Nanobody mutations against a UspA domain protein

An arginine on a helix of the target, a UspA domain-containing protein from Xanthomonadaceae, meets residues from all three CDR loops of this nanobody and from its framework. Every structure and binding change described here comes from computation, and none has been measured.

Target sequence: MKILVTVDGSDISARALKFAARLAKQVDKAAVIVLHVDPPVFPGVERRIGKEAVQSYHADNHEHALSAARKALARSKVEIEEVRAVGEIAETILAVARKRKAELIVMGSHGRGAVKGVLLGSVSSKVIAQTDIPVTIVR

Starting nanobody: EVQLVESGGGLVQPGRSLTLSCAASGFTVSIIYYGWYRQAPGKQRELVAAILGRRTRYADSVKGRFTISRDNAKNSIYLQMNSLRPEDTALYYCAADKVFFEEPYWGQGTQVTVSS

Predicted structure:
Amino acid sequence: MKILVTVDGSDISARALKFAARLAKQVDKAAVIVLHVDPPVFPGVERRIGKEAVQSYHADNHEHALSAARKALARSKVEIEEVRAVGEIAETILAVARKRKAELIVMGSHGRGAVKGVLLGSVSSKVIAQTDIPVTIVR
Amino acid sequence: EVQLVESGGGLVQPGRSLTLSCAASGFTVSIIYYGWYRQAPGKQRELVAAILGRRTRYADSVKGRFTISRDNAKNSIYLQMNSLRPEDTALYYCAADKVFFEEPYWGQGTQVTVSS
């Protein structure tokens, strides 16, 4: 069973990852793909600060999210593959899920900018609306 | 909406220091990029310093004298200006970009005048 988990360094995404790891232990030959998608910067930003700064910026964000994921799973023995991407978040999640033939998508209800009183963030809402792959939302 | 309010400008003597501040408000999305720009009378607006996450860039004319920094808890950015020169006289603007918007937000500007 191949499980795609999306992370962003938030506590919610860490809970989603821990849930996926627990589920993976209960299923024969489970594999967990941990995906972090960073949004692109506008071309104007790149022109102003330079390509190397933009590349380093994305690398910093990937390491922040993935280091948090590694800490969350420090005691887990589940097989994990890390995937880093830059792009529109929901579209990239869906593209990676299809390319890797994920059988389940696990994600938090919200990302880092959670709004009180809102049941689902924009990314999770878009993913649910646009895929037939089973999606588990972790609160 | 993001709003940017600059402060800290004024009249100072050459060799002195000023700290400019820019307070950002409007809490729906994170701001990833801030820039300080300046415009002297009759000249085009130029980039002075920029910050993207933790990464910084400076105009050659201010390297070693100016430092950009940010305080995420206060949604503020700063420009520490040391060893000020008369050619640093300008209206200084704070600008910010969101990840998903093409047009930067601009502040109203704060005047810095360096003269004897």

Numbering is sequential along each chain, not by an antibody scheme. The arginine, Arg48, shares the target's helical surface with Val45, Ile49, Ala53, Val54, Ser56, Tyr57 and Asp60, beside a loop running from Pro39 to Phe42. All mutations are in the nanobody, and each mutant is made from and compared with the parent, the best design so far.

Problem 1. In CDR3, Phe101 only grazes target Phe42. What does F101E do?

Solution. It gives a predicted gain and is kept. Glu101 is just as marginal to the interface, so contacts do not explain the result. Glutamate may simply suit a spot where a hydrophobic ring has little to cover.

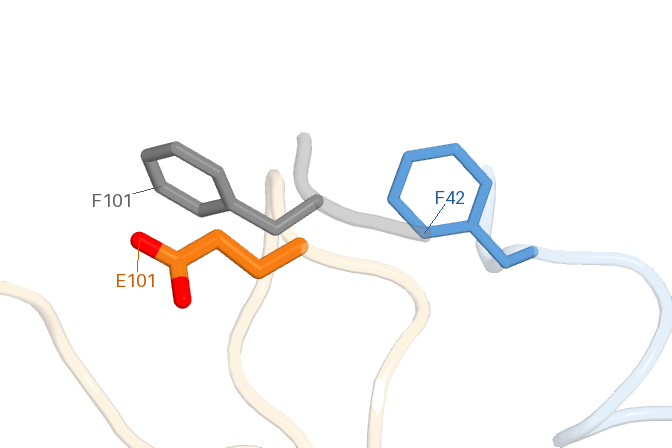
F101E near target Phe42, with the old side chain gray, the new one orange and the target's residues blue. These views use one predicted model apiece and draw its polar contacts as dashes; only those that persist from model to model count as bonds in the text.

Problem 2. In this parent, Ile32 of CDR1 rests on target Val41, while Arg57 of CDR2 lies against target Ile49 and hydrogen-bonds to the Arg48 backbone. How does I32L/R57S fare?

Solution. It comes out behind in the prediction. Leu32 meets target Tyr57 instead, and Ser57 keeps the Ile49 contact without the hydrogen bond. Serine is probably too short to reach, though either mutation could be responsible.

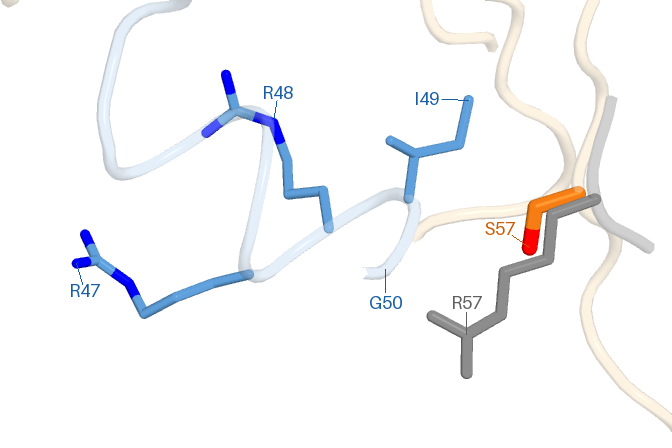
R57S beside target Arg48 and Ile49.

Problem 3. Ile51 in CDR2 brushes target Ile49, as Glu101 does target Phe42. What follows from I51P/E101D?

Solution. A large loss is predicted, and the mutant cannot be placed reliably on the target. Proline might distort the strand leading into CDR2, but its effect cannot be separated from that of the shorter acid.

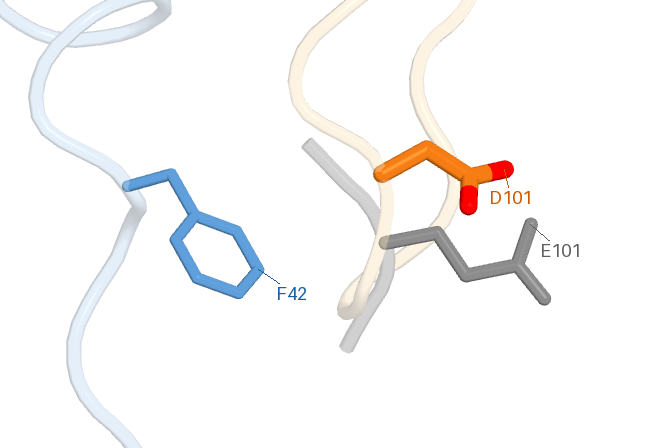
E101D near target Phe42, with the mutant overlaid on the parent's pose.

Problem 4. What if Ile51, with its light touch on target Ile49, changes alone through I51Y?

Solution. This is computed to be highly unfavorable, and no dependable binding arrangement emerges. The position usually faces into a nanobody's fold, so isoleucine may support CDR2 in a way that neither tyrosine nor proline can.

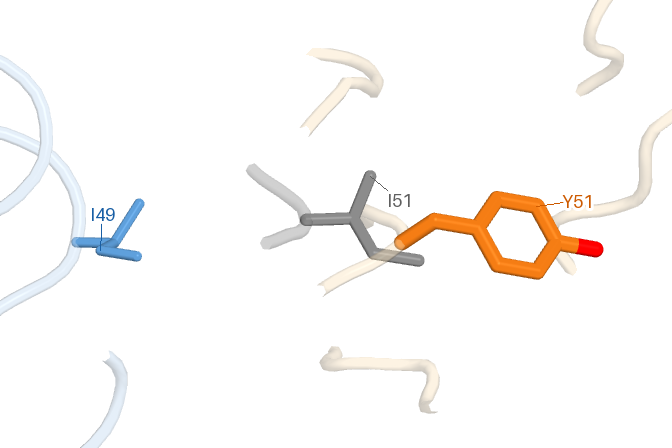
I51Y beside target Ile49.

Problem 5. Pro104 in CDR3 has no consistent contact with the target. Does P104Q matter?

Solution. The mutant comes out ahead in the prediction and becomes the parent. Gln104 just reaches target Arg48, while binder Ile32 leaves target Val41. A flexible polar residue may fit better near the arginine, although so faint a contact is thin evidence.

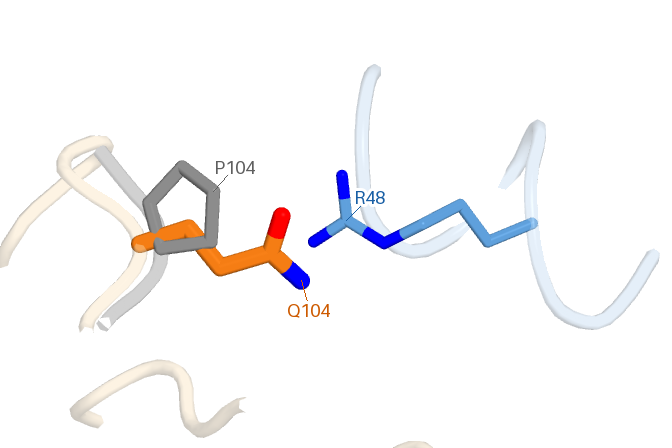
P104Q near target Arg48.

Problem 6. Arg55 in CDR2 lies against target Ala53 and Ser56 and forms a salt bridge with Asp60. What is the effect of R55Y?

Solution. It is predicted to diminish binding. Tyr55 keeps the packing but offers Asp60 only a hydrogen bond, probably a poor substitute for paired charges. Target Val41 also regains binder Ile32 and loses binder Leu52.

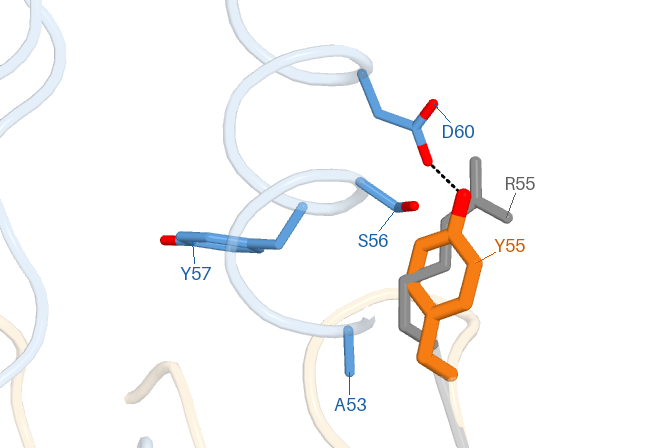
R55Y among target Ala53, Ser56, Tyr57 and Asp60.

Problem 7. In CDR3, Phe100 sits on target Pro39 and Glu102 on target Phe42. How does F100W/E102F compare?

Solution. It falls far behind in the prediction. Both new rings keep those partners, but binder Tyr33 loses a hydrogen bond to target Arg48. Added bulk or lost negative charge could be the cause, and the pair does not reveal which mutation matters.

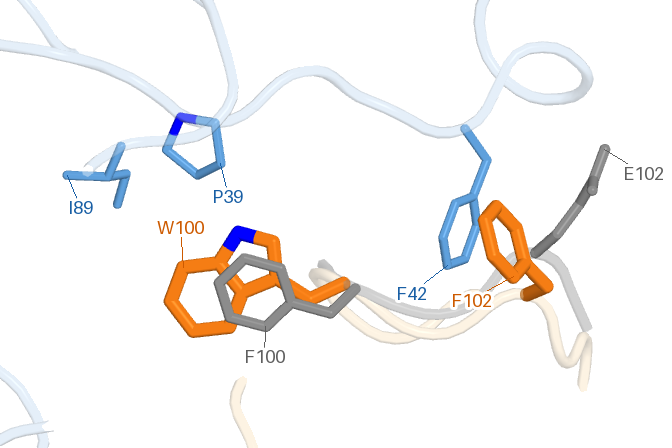
F100W/E102F with target Pro39, Phe42 and Ile89.

Problem 8. Binder Arg57 contacts target Ile49 and the Arg48 backbone, and binder Gln104 skims Arg48. What does R57K/Q104E do?

Solution. It is predicted to boost binding, and both mutations pass into the parent. Lys57 preserves the arginine's contacts, while Glu104 forms a salt bridge with Arg48. That bridge is a plausible reason, though neither mutation is tested alone.

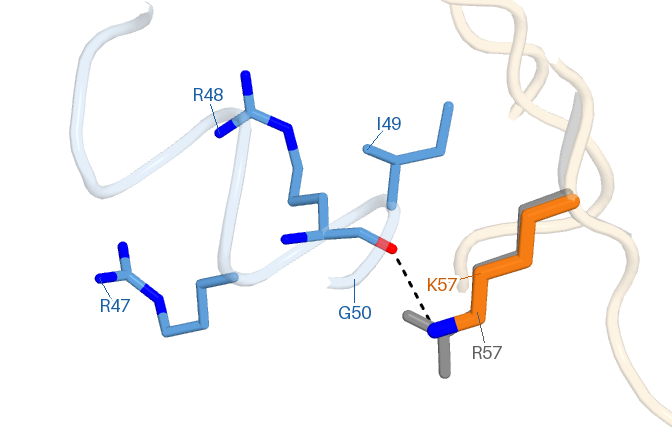
R57K beside target Arg48 and Ile49.

Problem 9. Binder Arg55 now lies along target Ser56 and Tyr57 while pairing with Asp60, and binder Phe100 covers target Pro39. What comes of R55Y/F100E?

Solution. The result is a large predicted loss. Tyr55 rests on target Ala53 with no salt bridge, and Glu100 leaves Pro39 for a glancing contact with target Phe42. Binder Leu47 and Leu52 also part from target Arg48 and Val41, respectively. Both mutations may contribute.

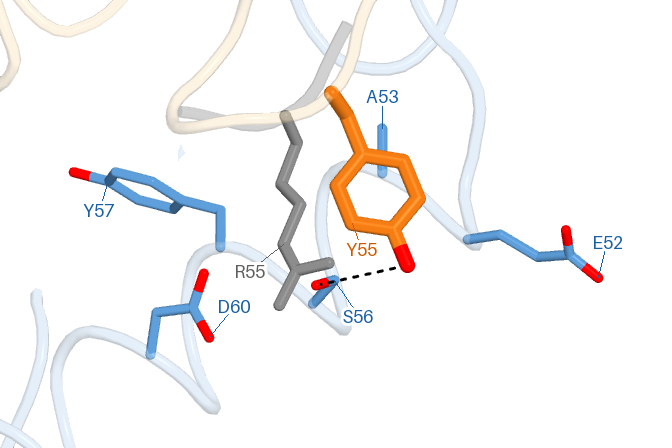
R55Y in the double mutant, with target Ala53, Ser56, Tyr57 and Asp60.

Problem 10. How does R55Y fare alone in this parent, where Arg55 meets target Ser56, Tyr57 and Asp60?

Solution. It is computed to be strongly unfavorable, more so than in the earlier parent. Tyr55 settles on target Ile49 and Ala53, away from Asp60, and the same two leucine contacts disappear. This mutation alone suffices for a large loss, likely because the salt bridge helps position CDR2.

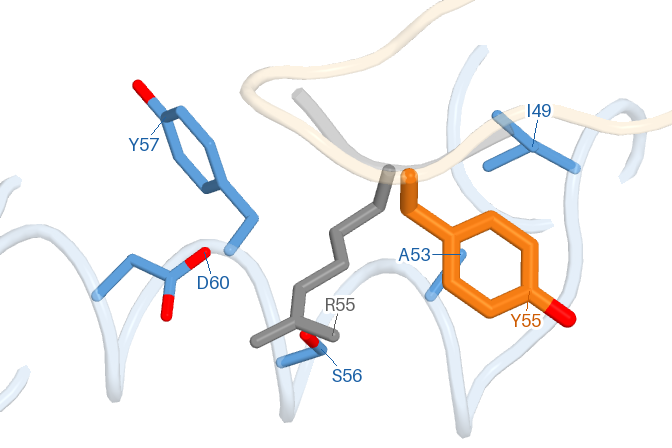
R55Y with target Ile49, Ala53, Ser56, Tyr57 and Asp60.

Problem 11. Tyr33 in CDR1 presses against target Val45 and Arg48 and hydrogen-bonds to the latter. What happens with Y33R?

Solution. Predicted binding diminishes sharply, and the modelled complex is too uncertain to assign contacts. Arginine removes the ring and would put positive charge beside Arg48, presumably a poor match on both counts.

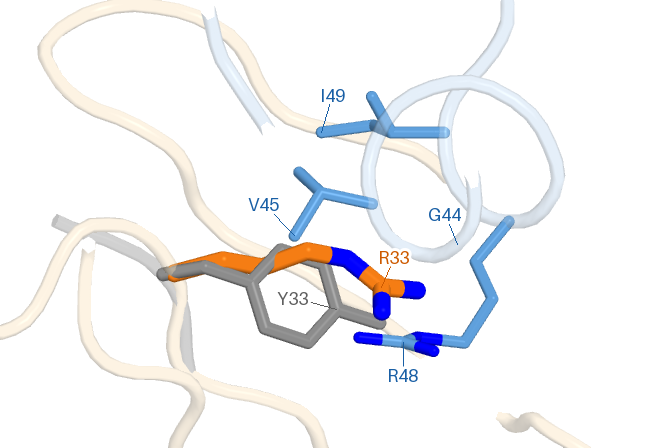
Y33R overlaid on the parent's pose, near target Val45, Arg48 and Ile49.

Problem 12. Binder Glu102 leans on target Phe42. What does E102V change?

Solution. The mutant comes out far behind in the prediction. Val102 hardly reaches Phe42, and the hydrogen bond from binder Tyr33 to target Arg48 vanishes, as it does in F100W/E102F. Glutamate may therefore help organize the surroundings of Arg48 in a way hydrophobic residues do not.

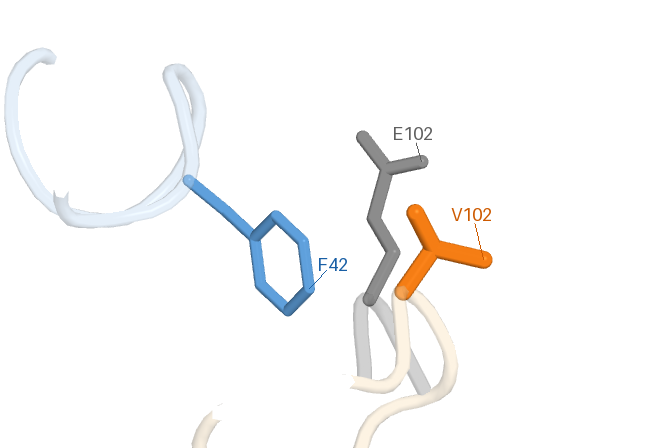
E102V beside target Phe42.

Problem 13. Ala50 in CDR2 sits against target Ile49. What is the outcome of A50F?

Solution. The predicted loss is large, with no trustworthy placement of the nanobody. Alanine probably fills the available space already, so a phenyl ring would push the surfaces apart.

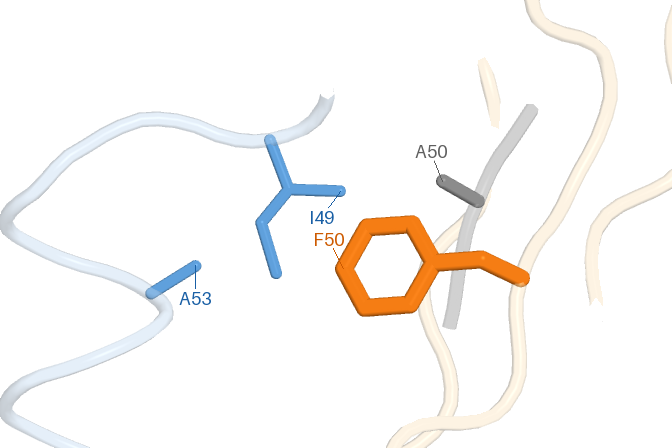
A50F near target Ile49 and Ala53.

Problem 14. Binder Arg55 pairs with target Asp60, and binder Phe100 rests on target Pro39. Where does R55Y/F100Y rank?

Solution. It lands far behind the parent in the prediction. Tyr100 stays on Pro39, but Tyr55 moves to target Ile49 and Ala53, and binder Leu47 and Leu52 again lose target Arg48 and Val41. The resemblance to R55Y alone suggests that the missing salt bridge dominates.

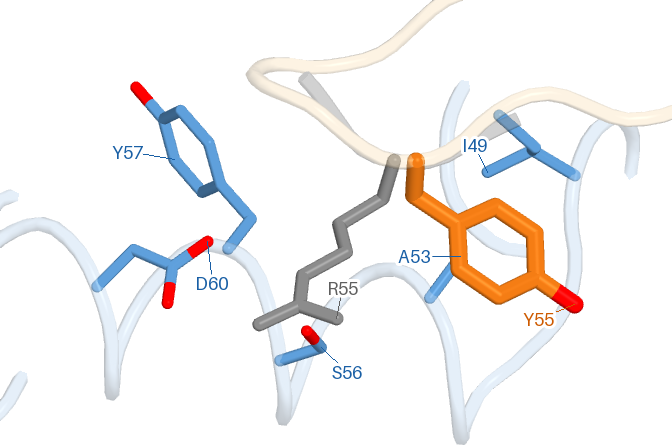
R55Y in the double mutant, among target Ile49, Ala53, Ser56, Tyr57 and Asp60.

Problem 15. F100G removes the binder side chain that covers target Pro39. What results?

Solution. The mutation is computed to be unfavorable. Gly100 gives up Pro39 and only brushes target Phe42. Aromatic rings stack well on proline, which likely explains the loss, and glycine may also loosen CDR3.

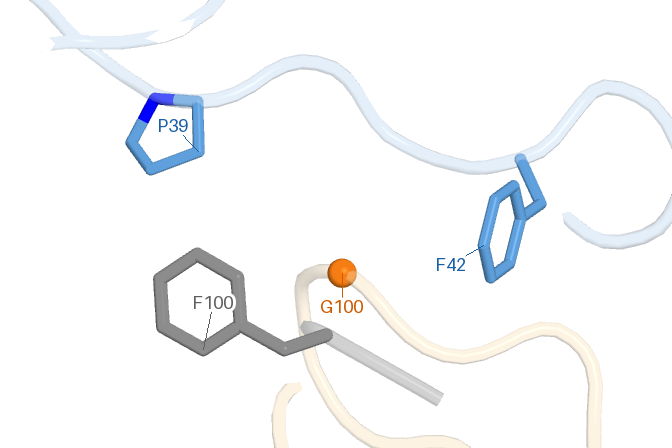
F100G with target Pro39 and Phe42.

Problem 16. Arg54 in CDR2 lies against target Asp60 and forms a salt bridge with it. How does R54K compare?

Solution. It brings a predicted loss. Lys54 scarcely meets Asp60, and target Arg48 loses its hydrogen bond with binder Tyr33 and its packing with binder Leu47. Charge alone seems insufficient here, perhaps because arginine's longer reach and forked tip engage the carboxylate better.

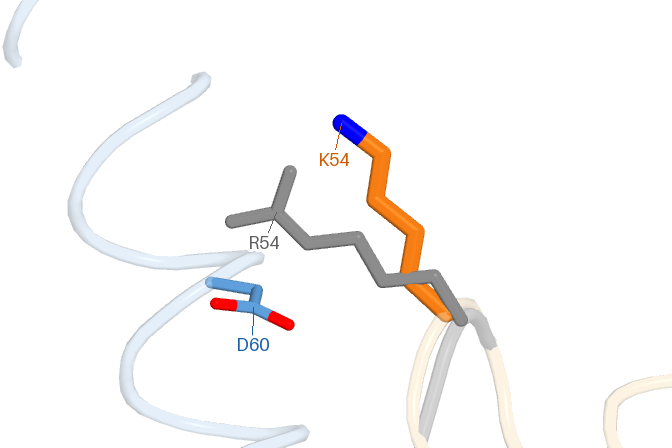
R54K beside target Asp60.

Problem 17. Y33D puts an acid where the binder's tyrosine contacts target Val45 and hydrogen-bonds to Arg48. What is the effect?

Solution. It is predicted to diminish binding greatly, leaving no reliable model of the complex. Since both charges fare badly here, the tyrosine's ring and hydroxyl probably matter more than charge.

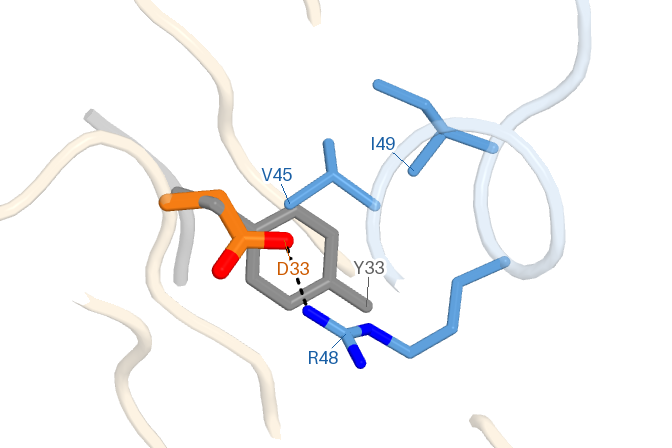
Y33D overlaid on the parent's pose, near target Val45, Arg48 and Ile49.

The best design overall is the mutant from Problem 8. It carries R57K/F101E/P104E relative to the start and comes out far ahead of it in the prediction, with a confidently modelled interface.

Final nanobody: EVQLVESGGGLVQPGRSLTLSCAASGFTVSIIYYGWYRQAPGKQRELVAAILGRRTKYADSVKGRFTISRDNAKNSIYLQMNSLRPEDTALYYCAADKVFEEEEYWGQGTQVTVSS

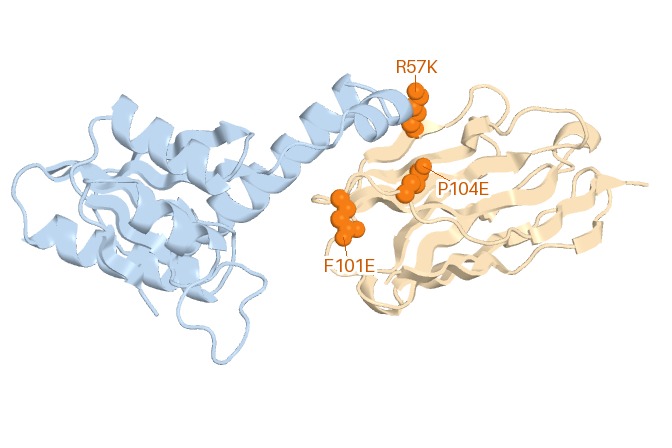
The final complex, with the target pale blue, the binder pale orange and side chains that differ from the start as orange spheres.

The predictions favor a binder that surrounds target Arg48, with salt bridges from Asp97 and Glu104, hydrogen bonds from Tyr33 and Tyr37, packing from Leu47, and a long basic residue at position 57 to reach its backbone. Target Asp60 is best served by arginines at binder positions 54 and 55.

Between these charged sites, the models favor a small Ala50 against target Ile49, with binder Leu52 and Ile32 covering the hydrophobic patch that includes target Val41 and Tyr57. Along the target's loop, binder Val99 and an aromatic Phe100 cover Pro39, binder Glu102 meets Phe42, and glutamate is preferred to phenylalanine at binder position 101.

In the binder, the predictions argue against a charge at 33, bulk at 50, replacing Ile51, lysine at 54, tyrosine at 55, glycine at 100 and a hydrophobic residue at 102.